Engineer: A histidine sits on a loop of this cyclophilin-like protein from Exiguobacterium, beside strands bearing leucine and aromatic side chains. The binder is a nanobody.

The target sequence is: MQIEIDDHVVVLELEPNKTTELLRKTAPFTIKMDDLHGNEKFHYFEQSFPVDPKLVRLIEAGDVMMYQNNCLVIFYETLKPTTRYTRIGKIKDVEQLLPRLGHGSVEVRFF

The starting binder is: QVQLQESGGGLVQPGGSLRLSCAASGTTIEGHIMGWYRQAPGKERELVASIATASSIYYAESVEGRFTISRDNVKNTLYLQMNSLKPEDTAMYYCRDYARNSWGQGTQVTVSS

Predicted complex (target, then binder):
């Protein structure tokens, strides 16, 4: 699956699971992702996804997770989470996107 | 029906403290991404503090060290503790639940001698 932000296109390597199968079938789509300054971009879908939440020992920049059953999260910082996620995948070459992910809302196209 | 009701605003002297409450009904806010915004007269609404999914808390630079966001899941209420208040903190303060795309009606904070 590919992601586009501000004419930058990168590959999202999907984790094989029921969540990502539904997400792939929903593509192509564009969402506005809001910023929680310092850590993550997020989007609450109106639909729910099948999920299998697990503790993740370490989150790194480029990790993509589903929070609860309807909140897609792109991380752009390293952290040790205290909550559970369903892994969606990892963005390849995330360094190309880091300047776009730090501030404000951003439109993200998935295809 | 989701409703967010802010309270705890008022008139306070510089250096004083207030605790804002945002009581939720029609939804359970536990685990939700939540935030406090403010809007001063003639200015854009700005994010003041938020609770992220990874237990991260964000504060705007202008309030960091003075304000504390917290959540009481039993009371289903979001809080903003505001200490060392300054005149520039004068604004209408709004609670937001991102999971429900919901806003409260706001509570006025006025910091004046």
């Amino acid at each position: 699956m590919q992601i586009e932000i501000d004419d930058h296109v990168v590959v999202l390597e999907l984790e094989p699971n029921k969540t990502t199968e539904l997400l792939r079938k929903t593509a192509p789509f564009t969402i506005k992702m809001d910023d929680l300054h310092g850590n993550e971009k997020f989007h609450y879908f109106e639909q729910s996804f099948p999920v299998d939440p697990k503790l993740v020992r370490l989150i790194e920049a480029g990790d993509v997770m589903m929070y609860q059953n309807n909140c897609l999260v792109i991380f752009y910082e390293t952290l040790k989470p205290t909550t559970r996620y369903t892994r969606i995948g990892k963005i390849k070459d995330v360094e190309q996107l880091l300047p776009r992910l730090g501030h404000g809302s951003v439109e993200v196209r998935f295809f | 029906q989701v409703q967010l009701q802010e309270s705890g605003g008022g008139l306070v002297q510089p250096g004083g403290s207030l605790r804002l409450s945002c009581a939720a009904s029609g939804t359970t806010i536990e685990g939700h991404i939540m935030g406090w915004y403010r809007q001063a007269p003639g200015k854009e609404r700005e994010l003041v503090a938020s609770i992220a999914t990874a237990s991260s808390i964000y504060y705007a630079e202008s309030v960091e060290g003075r304000f504390t966001i917290s959540r009481d899941n039993v009371k289903n209420t979001l809080y903003l503790q505001m200490n060392s208040l300054k005149p520039e903190d004068t604004a209408m303060y709004y609670c937001r639940d991102y999971a429900r795309n919901s806003w409260g009606q706001g509570t006025q904070v006025t910091v004046s001698s």

How do they meet?

Analyst: Every structure and binding change here comes from computer prediction, with nothing measured in a lab. Numbering runs sequentially along each chain, without an antibody scheme. The binder's CDR1 and CDR3 loops lie against target Phe42 and Tyr44, while CDR2 reaches that histidine, His37, along with Leu36, Glu40 and Tyr85. Each variant is compared with the template, the best design so far.

Engineer: Binder Ala52, in CDR2, rests on target Leu36. Would alanine 52 to lysine mature affinity?

Analyst: Yes, predicted affinity matures, and this becomes the template. Lysine keeps Leu36, lies against target Tyr67, forms a salt bridge with Glu40 and hydrogen-bonds to Tyr85. Binder Thr53 gives up those last three partners, while binder Tyr98 gains target Asp34. A greasy stem with a positive tip probably suits this partly hydrophobic, partly acidic spot.

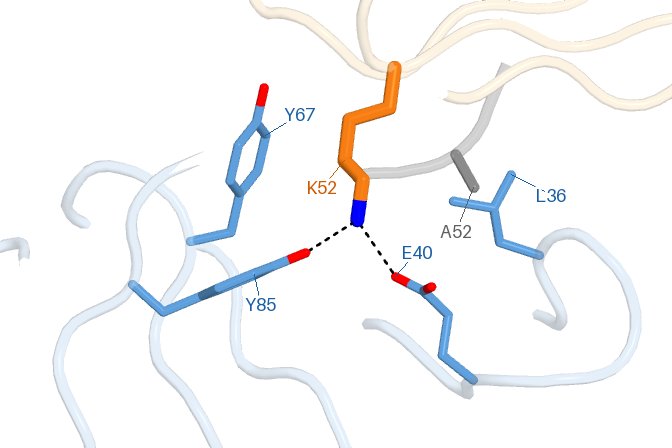
Alanine 52 to lysine beside target Leu36, Glu40, Tyr67 and Tyr85, with the old side chain gray, the new one orange and the target blue. Throughout, dashed lines are the polar contacts of just the one model drawn; some don't hold up in repeat predictions, and the text doesn't count them.

Engineer: Binder Ile33, in CDR1, nestles against target Leu36, Phe42 and Tyr44, and its backbone bonds to Tyr44. How does isoleucine 33 to valine alter the interaction?

Analyst: The modelled interaction is diminished. Valine keeps the aromatic contacts and the backbone bond but loses Leu36, apparently because it is one carbon too short.

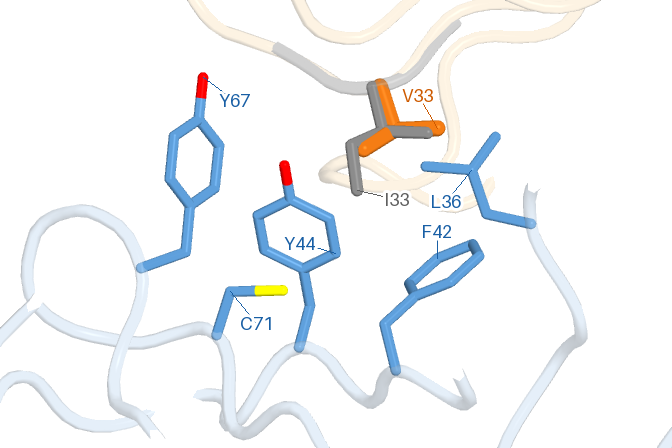
Isoleucine 33 to valine among target Leu36, Phe42, Tyr44, Tyr67 and Cys71.

Engineer: Binder Lys52 touches target Leu36, Glu40, Tyr67 and Tyr85. Is lysine 52 to leucine worse than the template?

Analyst: Yes, it is predicted to be worse. Leucine still meets Leu36 and Tyr67, but the salt bridge and Tyr85 bond vanish, as does binder Ser55's bond to target Thr82. Hydrophobic contact alone seems unable to replace the charged tip.

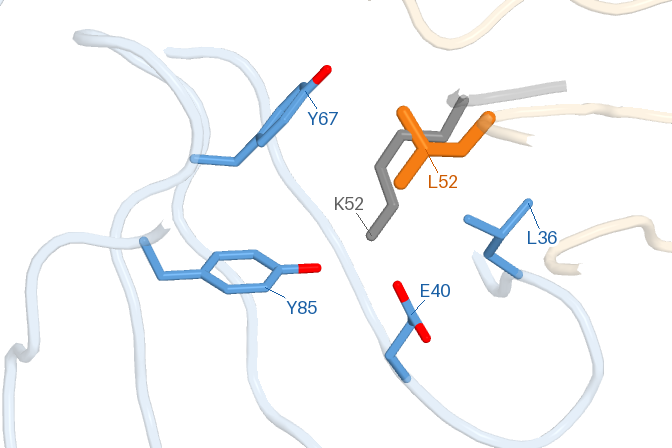
Lysine 52 to leucine near target Leu36, Glu40, Tyr67 and Tyr85.

Engineer: Starting from that same lysine and its partners, how does binding shift, if at all, with lysine 52 to serine?

Analyst: Computed binding shifts downward. Serine only grazes target Leu36 and Glu40, and the binder repositions, with its Thr53 reclaiming target Glu40, Tyr67 and Tyr85. Polarity without length or charge appears insufficient.

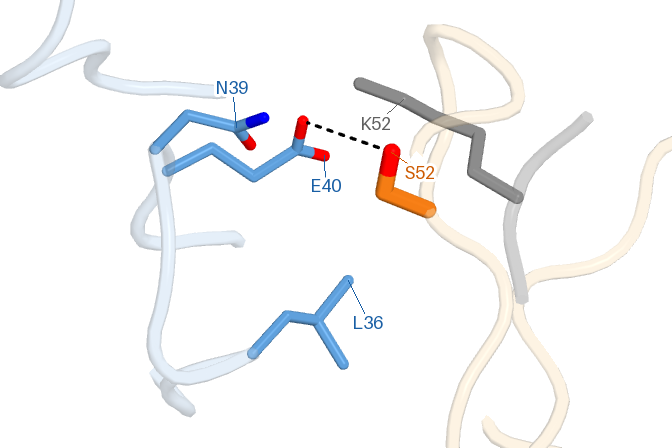
Lysine 52 to serine, with the old binder overlaid on the new pose, near target Leu36, Asn39 and Glu40.

Engineer: Binder His32, in CDR1, brushes target Tyr44 and Gln68, and Ala99, in CDR3, rests on Tyr44. Is binding preserved, improved or reduced by histidine 32 to asparagine plus alanine 99 to methionine?

Analyst: Reduced, in the prediction. Both new residues keep the same partners, so the contacts offer no explanation, and neither swap can be singled out.

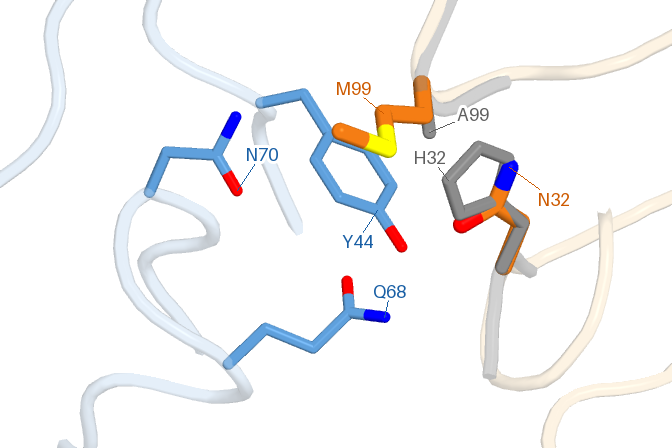
Histidine 32 to asparagine and alanine 99 to methionine near target Tyr44, Gln68 and Asn70.

Engineer: Binder Tyr98, in CDR3, covers target Asp34, Phe42 and Tyr44. Classify the effect of tyrosine 98 to valine on binding.

Analyst: Predicted binding is decreased. Valine reaches only Phe42, and a new hydrogen bond from binder Ser50 to target His37 does not compensate. The broad ring is probably needed to span these strand residues.

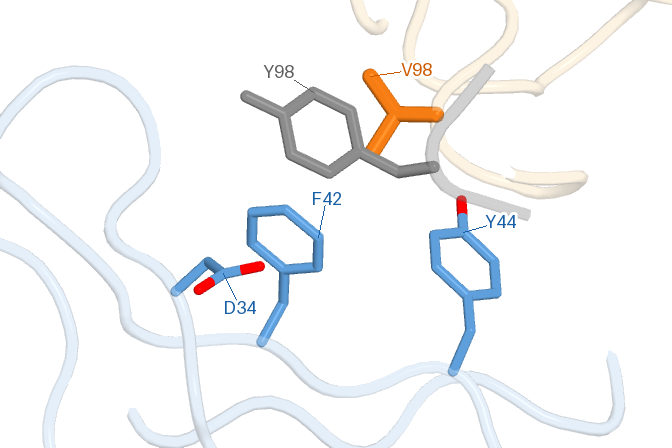
Tyrosine 98 to valine against target Asp34, Phe42 and Tyr44.

Engineer: Binder Glu30, in CDR1, hardly reaches target Gln68. Is glutamate 30 to serine an affinity-maturing swap?

Analyst: No, predicted affinity stays about flat, so the template keeps glutamate. Serine is just as peripheral, suggesting that this charge contributes little.

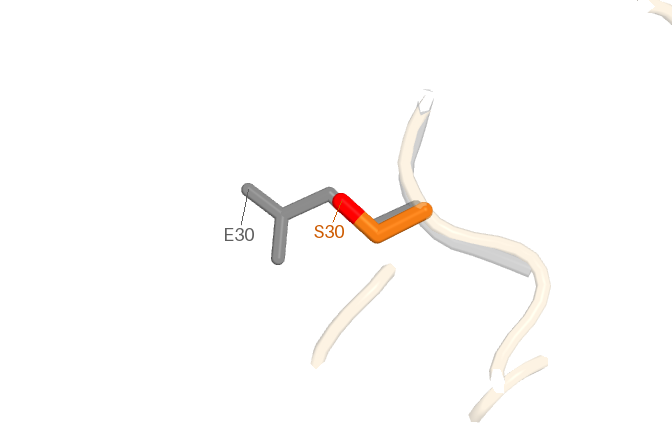
Glutamate 30 to serine, with no target residue close enough to draw.

Engineer: In the template's CDR2, Ala54 has no consistent partner and Tyr58 leans on target His37. What does alanine 54 to proline with tyrosine 58 to serine do to the interaction?

Analyst: The computed interaction is enhanced, and both swaps enter the template. Proline has no consistent partner either, and serine still meets His37. Proline may stiffen the loop, or losing the ring may let it settle, but the contacts cannot assign the credit.

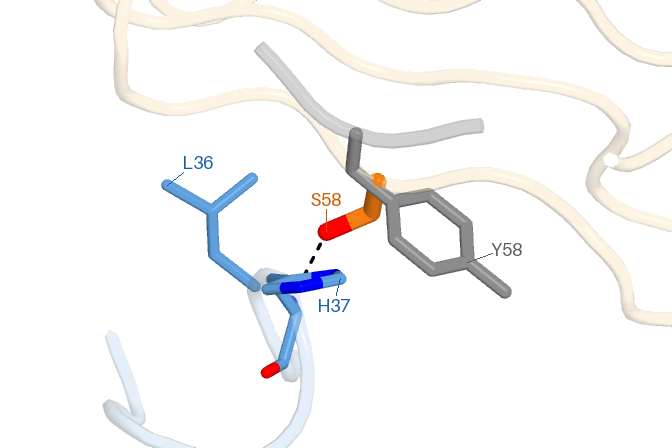
Tyrosine 58 to serine beside target Leu36 and His37.

Engineer: With binder Ser58 now against target His37, does serine 58 to isoleucine bind worse than the template?

Analyst: Yes, the prediction is worse. Isoleucine contacts target Leu36 instead of His37, and binder Thr53 loses target Thr82 and Thr83. The branched hydrophobic group may pull CDR2 out of position.

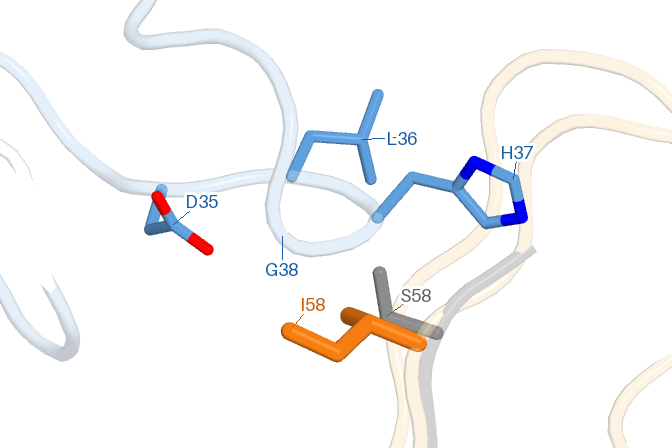
Serine 58 to isoleucine near target Asp35, Leu36, His37 and Gly38.

Engineer: Binder Ser55, in CDR2, sits against target Thr82. Does binding shift with serine 55 to glycine?

Analyst: Modelled binding doesn't shift appreciably, and serine stays. Glycine scarcely meets Thr82, so that side-chain contact looks dispensable.

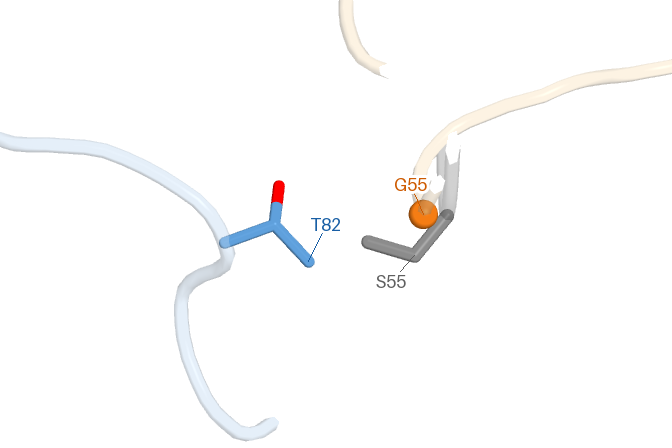
Serine 55 to glycine beside target Thr82.

Engineer: Binder Ser58 still rests on target His37. Is binding preserved, improved or reduced after serine 58 to lysine?

Analyst: Improved, as predicted binding goes, and lysine joins the template. It keeps the His37 contact, while binder Ser50 gains backbone and side-chain hydrogen bonds to His37 and binder Ile57 loses its backbone bond there. Lysine makes no salt bridge, so the benefit may come from how CDR2 sits around the histidine.

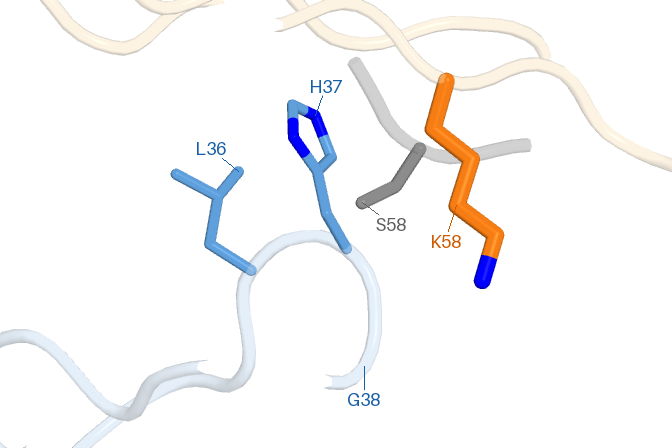
Serine 58 to lysine near target Leu36, His37 and Gly38.

Engineer: Given binder Lys58 on target His37, how would you classify lysine 58 to asparagine?

Analyst: Computed binding is sharply decreased. Asparagine still touches His37, but binder Ser50 and Ser56 lose their bonds to it. Binder Ile57 bonds there again, and binder Gly31 and Ser55 gain bonds to target Gln68 and Thr82, without making up the loss. The surrounding network seems to matter more than simply touching the histidine.

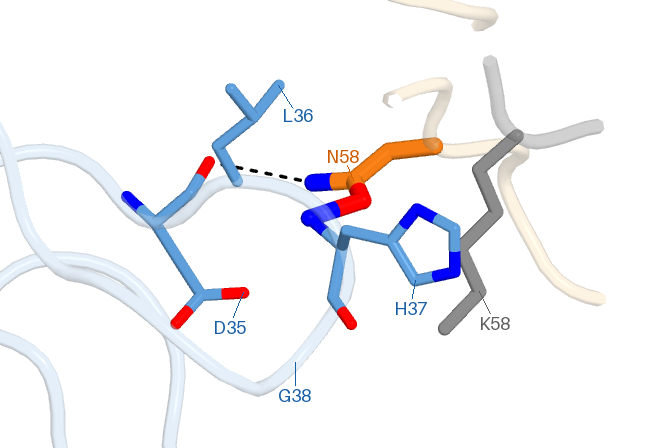
Lysine 58 to asparagine near target Asp35, Leu36, His37 and Gly38.

Engineer: Back to binder Ile33, against target Leu36, Phe42 and Tyr44. Would isoleucine 33 to phenylalanine mature affinity?

Analyst: No, it erodes predicted affinity severely. The ring keeps the old contacts and adds target Tyr67 and Cys71, so extra contact is no guarantee of fit. It probably crowds a space that valine underfills.

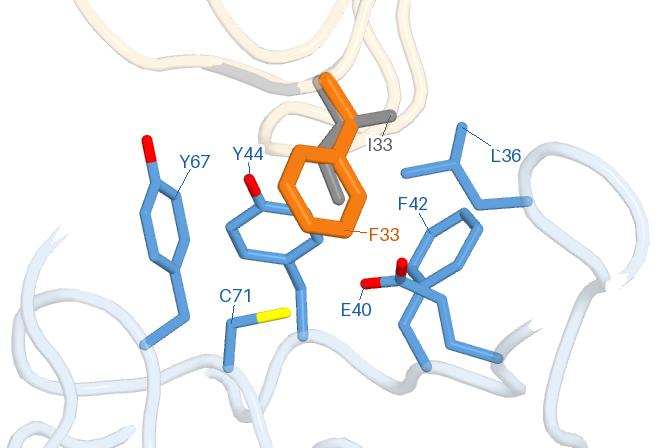
Isoleucine 33 to phenylalanine among target Leu36, Glu40, Phe42, Tyr44, Tyr67 and Cys71.

Engineer: Binder Thr53, in CDR2, now hydrogen-bonds to target Thr82 and presses on Thr83. How does threonine 53 to serine alter the interaction?

Analyst: The predicted interaction is diminished. Serine keeps the Thr82 bond but loses Thr83, suggesting that threonine's methyl group does useful work.

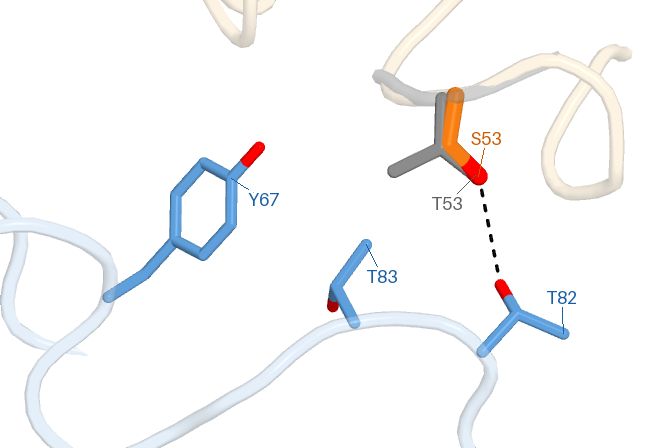
Threonine 53 to serine near target Tyr67, Thr82 and Thr83.

Engineer: Binder Ile51, in CDR2, only skims target His37. Is isoleucine 51 to leucine worse than the template?

Analyst: Yes, modelled binding is worse. Leucine skims His37 too, leaving the loss unexplained by contacts. Isoleucine may support the loop's shape from within.

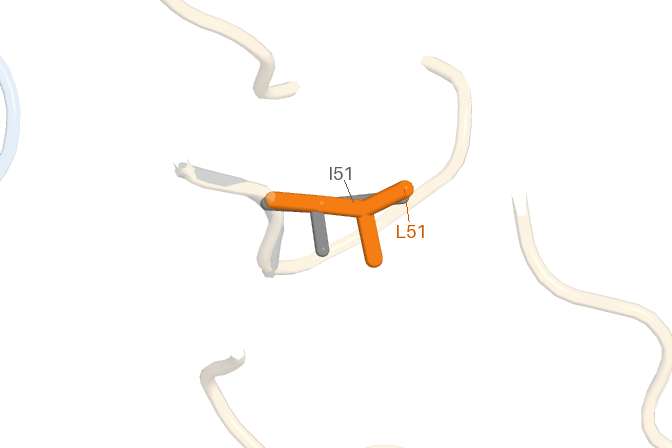
Isoleucine 51 to leucine, with no target residue within drawing range.

Engineer: Binder Ser50, in CDR2, bonds to target His37 through backbone and side chain. How does binding shift with serine 50 to tryptophan?

Analyst: Predicted binding shifts steeply downward. Tryptophan lies against target Leu36 and His37 without those bonds. Binder Ser56 loses its His37 bond and Lys52 loses Leu36, though Ser55 gains a bond to target Thr82. The bulky ring likely disrupts a close polar fit.

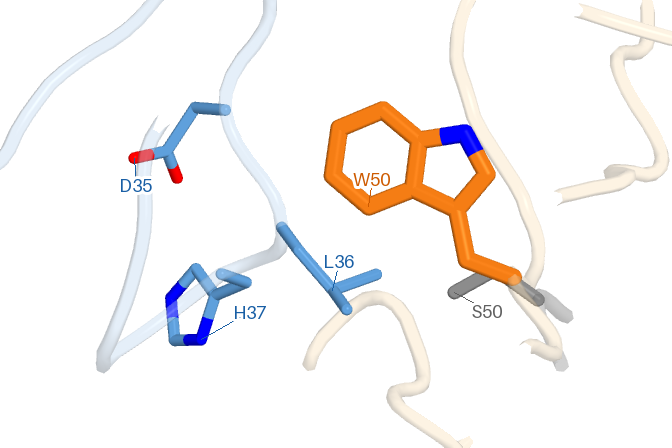
Serine 50 to tryptophan near target Asp35, Leu36 and His37.

Engineer: Binder Ser50 bonds to target His37 and Ile51 skims it. Is binding preserved, improved or reduced by serine 50 to alanine with isoleucine 51 to alanine?

Analyst: Greatly reduced, by computation. Both alanines merely graze target Leu36, and binder Thr53 and Ser55 leave the target's Thr82 and Thr83 loop. Binder Lys58 gains Leu36 and a salt bridge to target Asp35, and binder Gly31 bonds to target Gln68, but these do not compensate. Losing the hydroxyl, the loop support or both could be responsible.

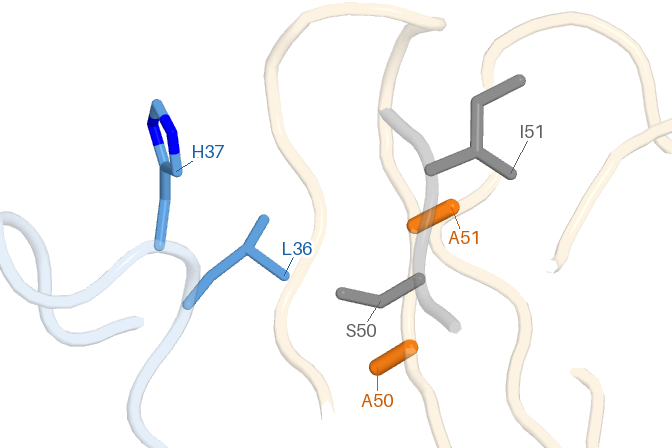
Serine 50 to alanine and isoleucine 51 to alanine near target Leu36 and His37.

Engineer: Binder Gly31, in CDR1, makes a backbone bond to target Tyr67, and Ile33 meets target Leu36, Phe42 and Tyr44. Classify glycine 31 to lysine together with isoleucine 33 to phenylalanine.

Analyst: Expected binding is heavily decreased. Lysine keeps the backbone bond and phenylalanine again adds target Tyr67 and Cys71, while binder Lys52 loses Tyr67 and Tyr98 loses Tyr44. Phenylalanine alone gives a large drop, so lysine's own effect is unclear.

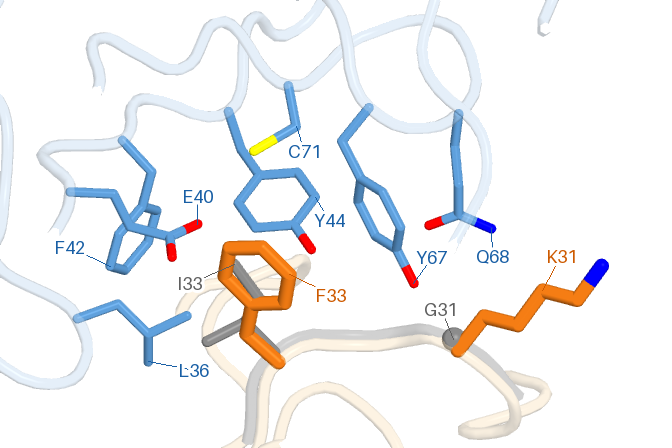
Glycine 31 to lysine and isoleucine 33 to phenylalanine near target Leu36, Phe42, Tyr44 and Tyr67.

Engineer: In CDR3, binder Arg96 brushes target Asp34, and Tyr98 covers Asp34, Phe42 and Tyr44. Does arginine 96 to glutamate with tyrosine 98 to asparagine mature affinity?

Analyst: No, predicted affinity erodes badly, and the binder's placement is too uncertain to describe contacts. A negative charge near Asp34 and the missing ring could each hurt, but their effects cannot be separated.

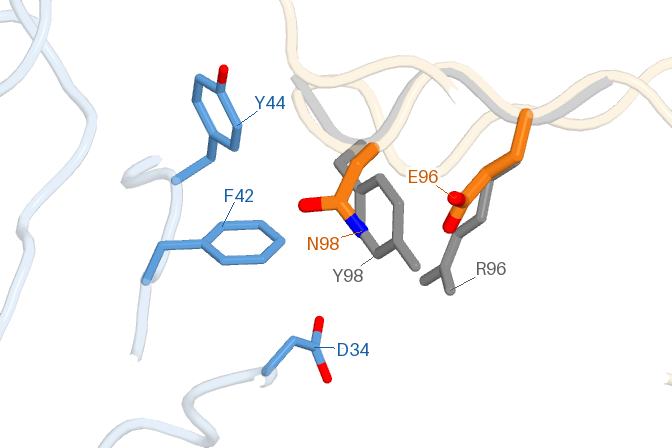
Arginine 96 to glutamate and tyrosine 98 to asparagine, overlaid on the earlier pose, near target Asp34, Phe42 and Tyr44.

Engineer: Which design comes out best overall?

Analyst: The one carrying alanine 52 to lysine, alanine 54 to proline and tyrosine 58 to lysine. It is predicted to bind far better than the start, with a confidently modelled interface.

Its sequence is: QVQLQESGGGLVQPGGSLRLSCAASGTTIEGHIMGWYRQAPGKERELVASIKTPSSIKYAESVEGRFTISRDNVKNTLYLQMNSLKPEDTAMYYCRDYARNSWGQGTQVTVSS

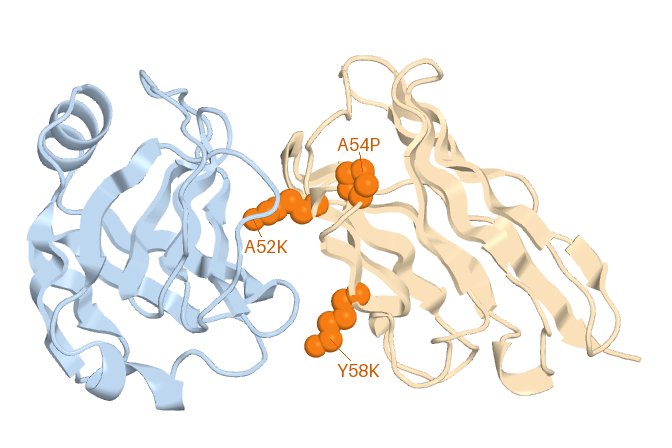
The whole final complex, with the target pale blue, the binder pale orange and side chains that differ from the start as orange spheres.

Engineer: So what does this target want from a binder?

Analyst: On the hydrophobic strands, the predictions favor isoleucine at binder position 33, sized to meet target Leu36, Phe42 and Tyr44, with a broad aromatic at 98 alongside. At 52 they favor lysine, long and positive enough to cross Leu36 and Tyr67 and engage Glu40 and Tyr85. Around target His37 they favor hydrogen bonds from serines 50 and 56, with lysine at 58 and isoleucine kept at 51. Threonine at 53 suits target Thr82 and Thr83. Proline at 54 is compatible, though its own contribution is unknown, and positions 30 and 55 look tolerant.

The predictions argue against bulky rings at 33 or 50, trimming 33, 53 or 98, removing the charge at 52, and isoleucine or asparagine at 58. They favor side chains that fit while leaving their neighbors' contacts intact.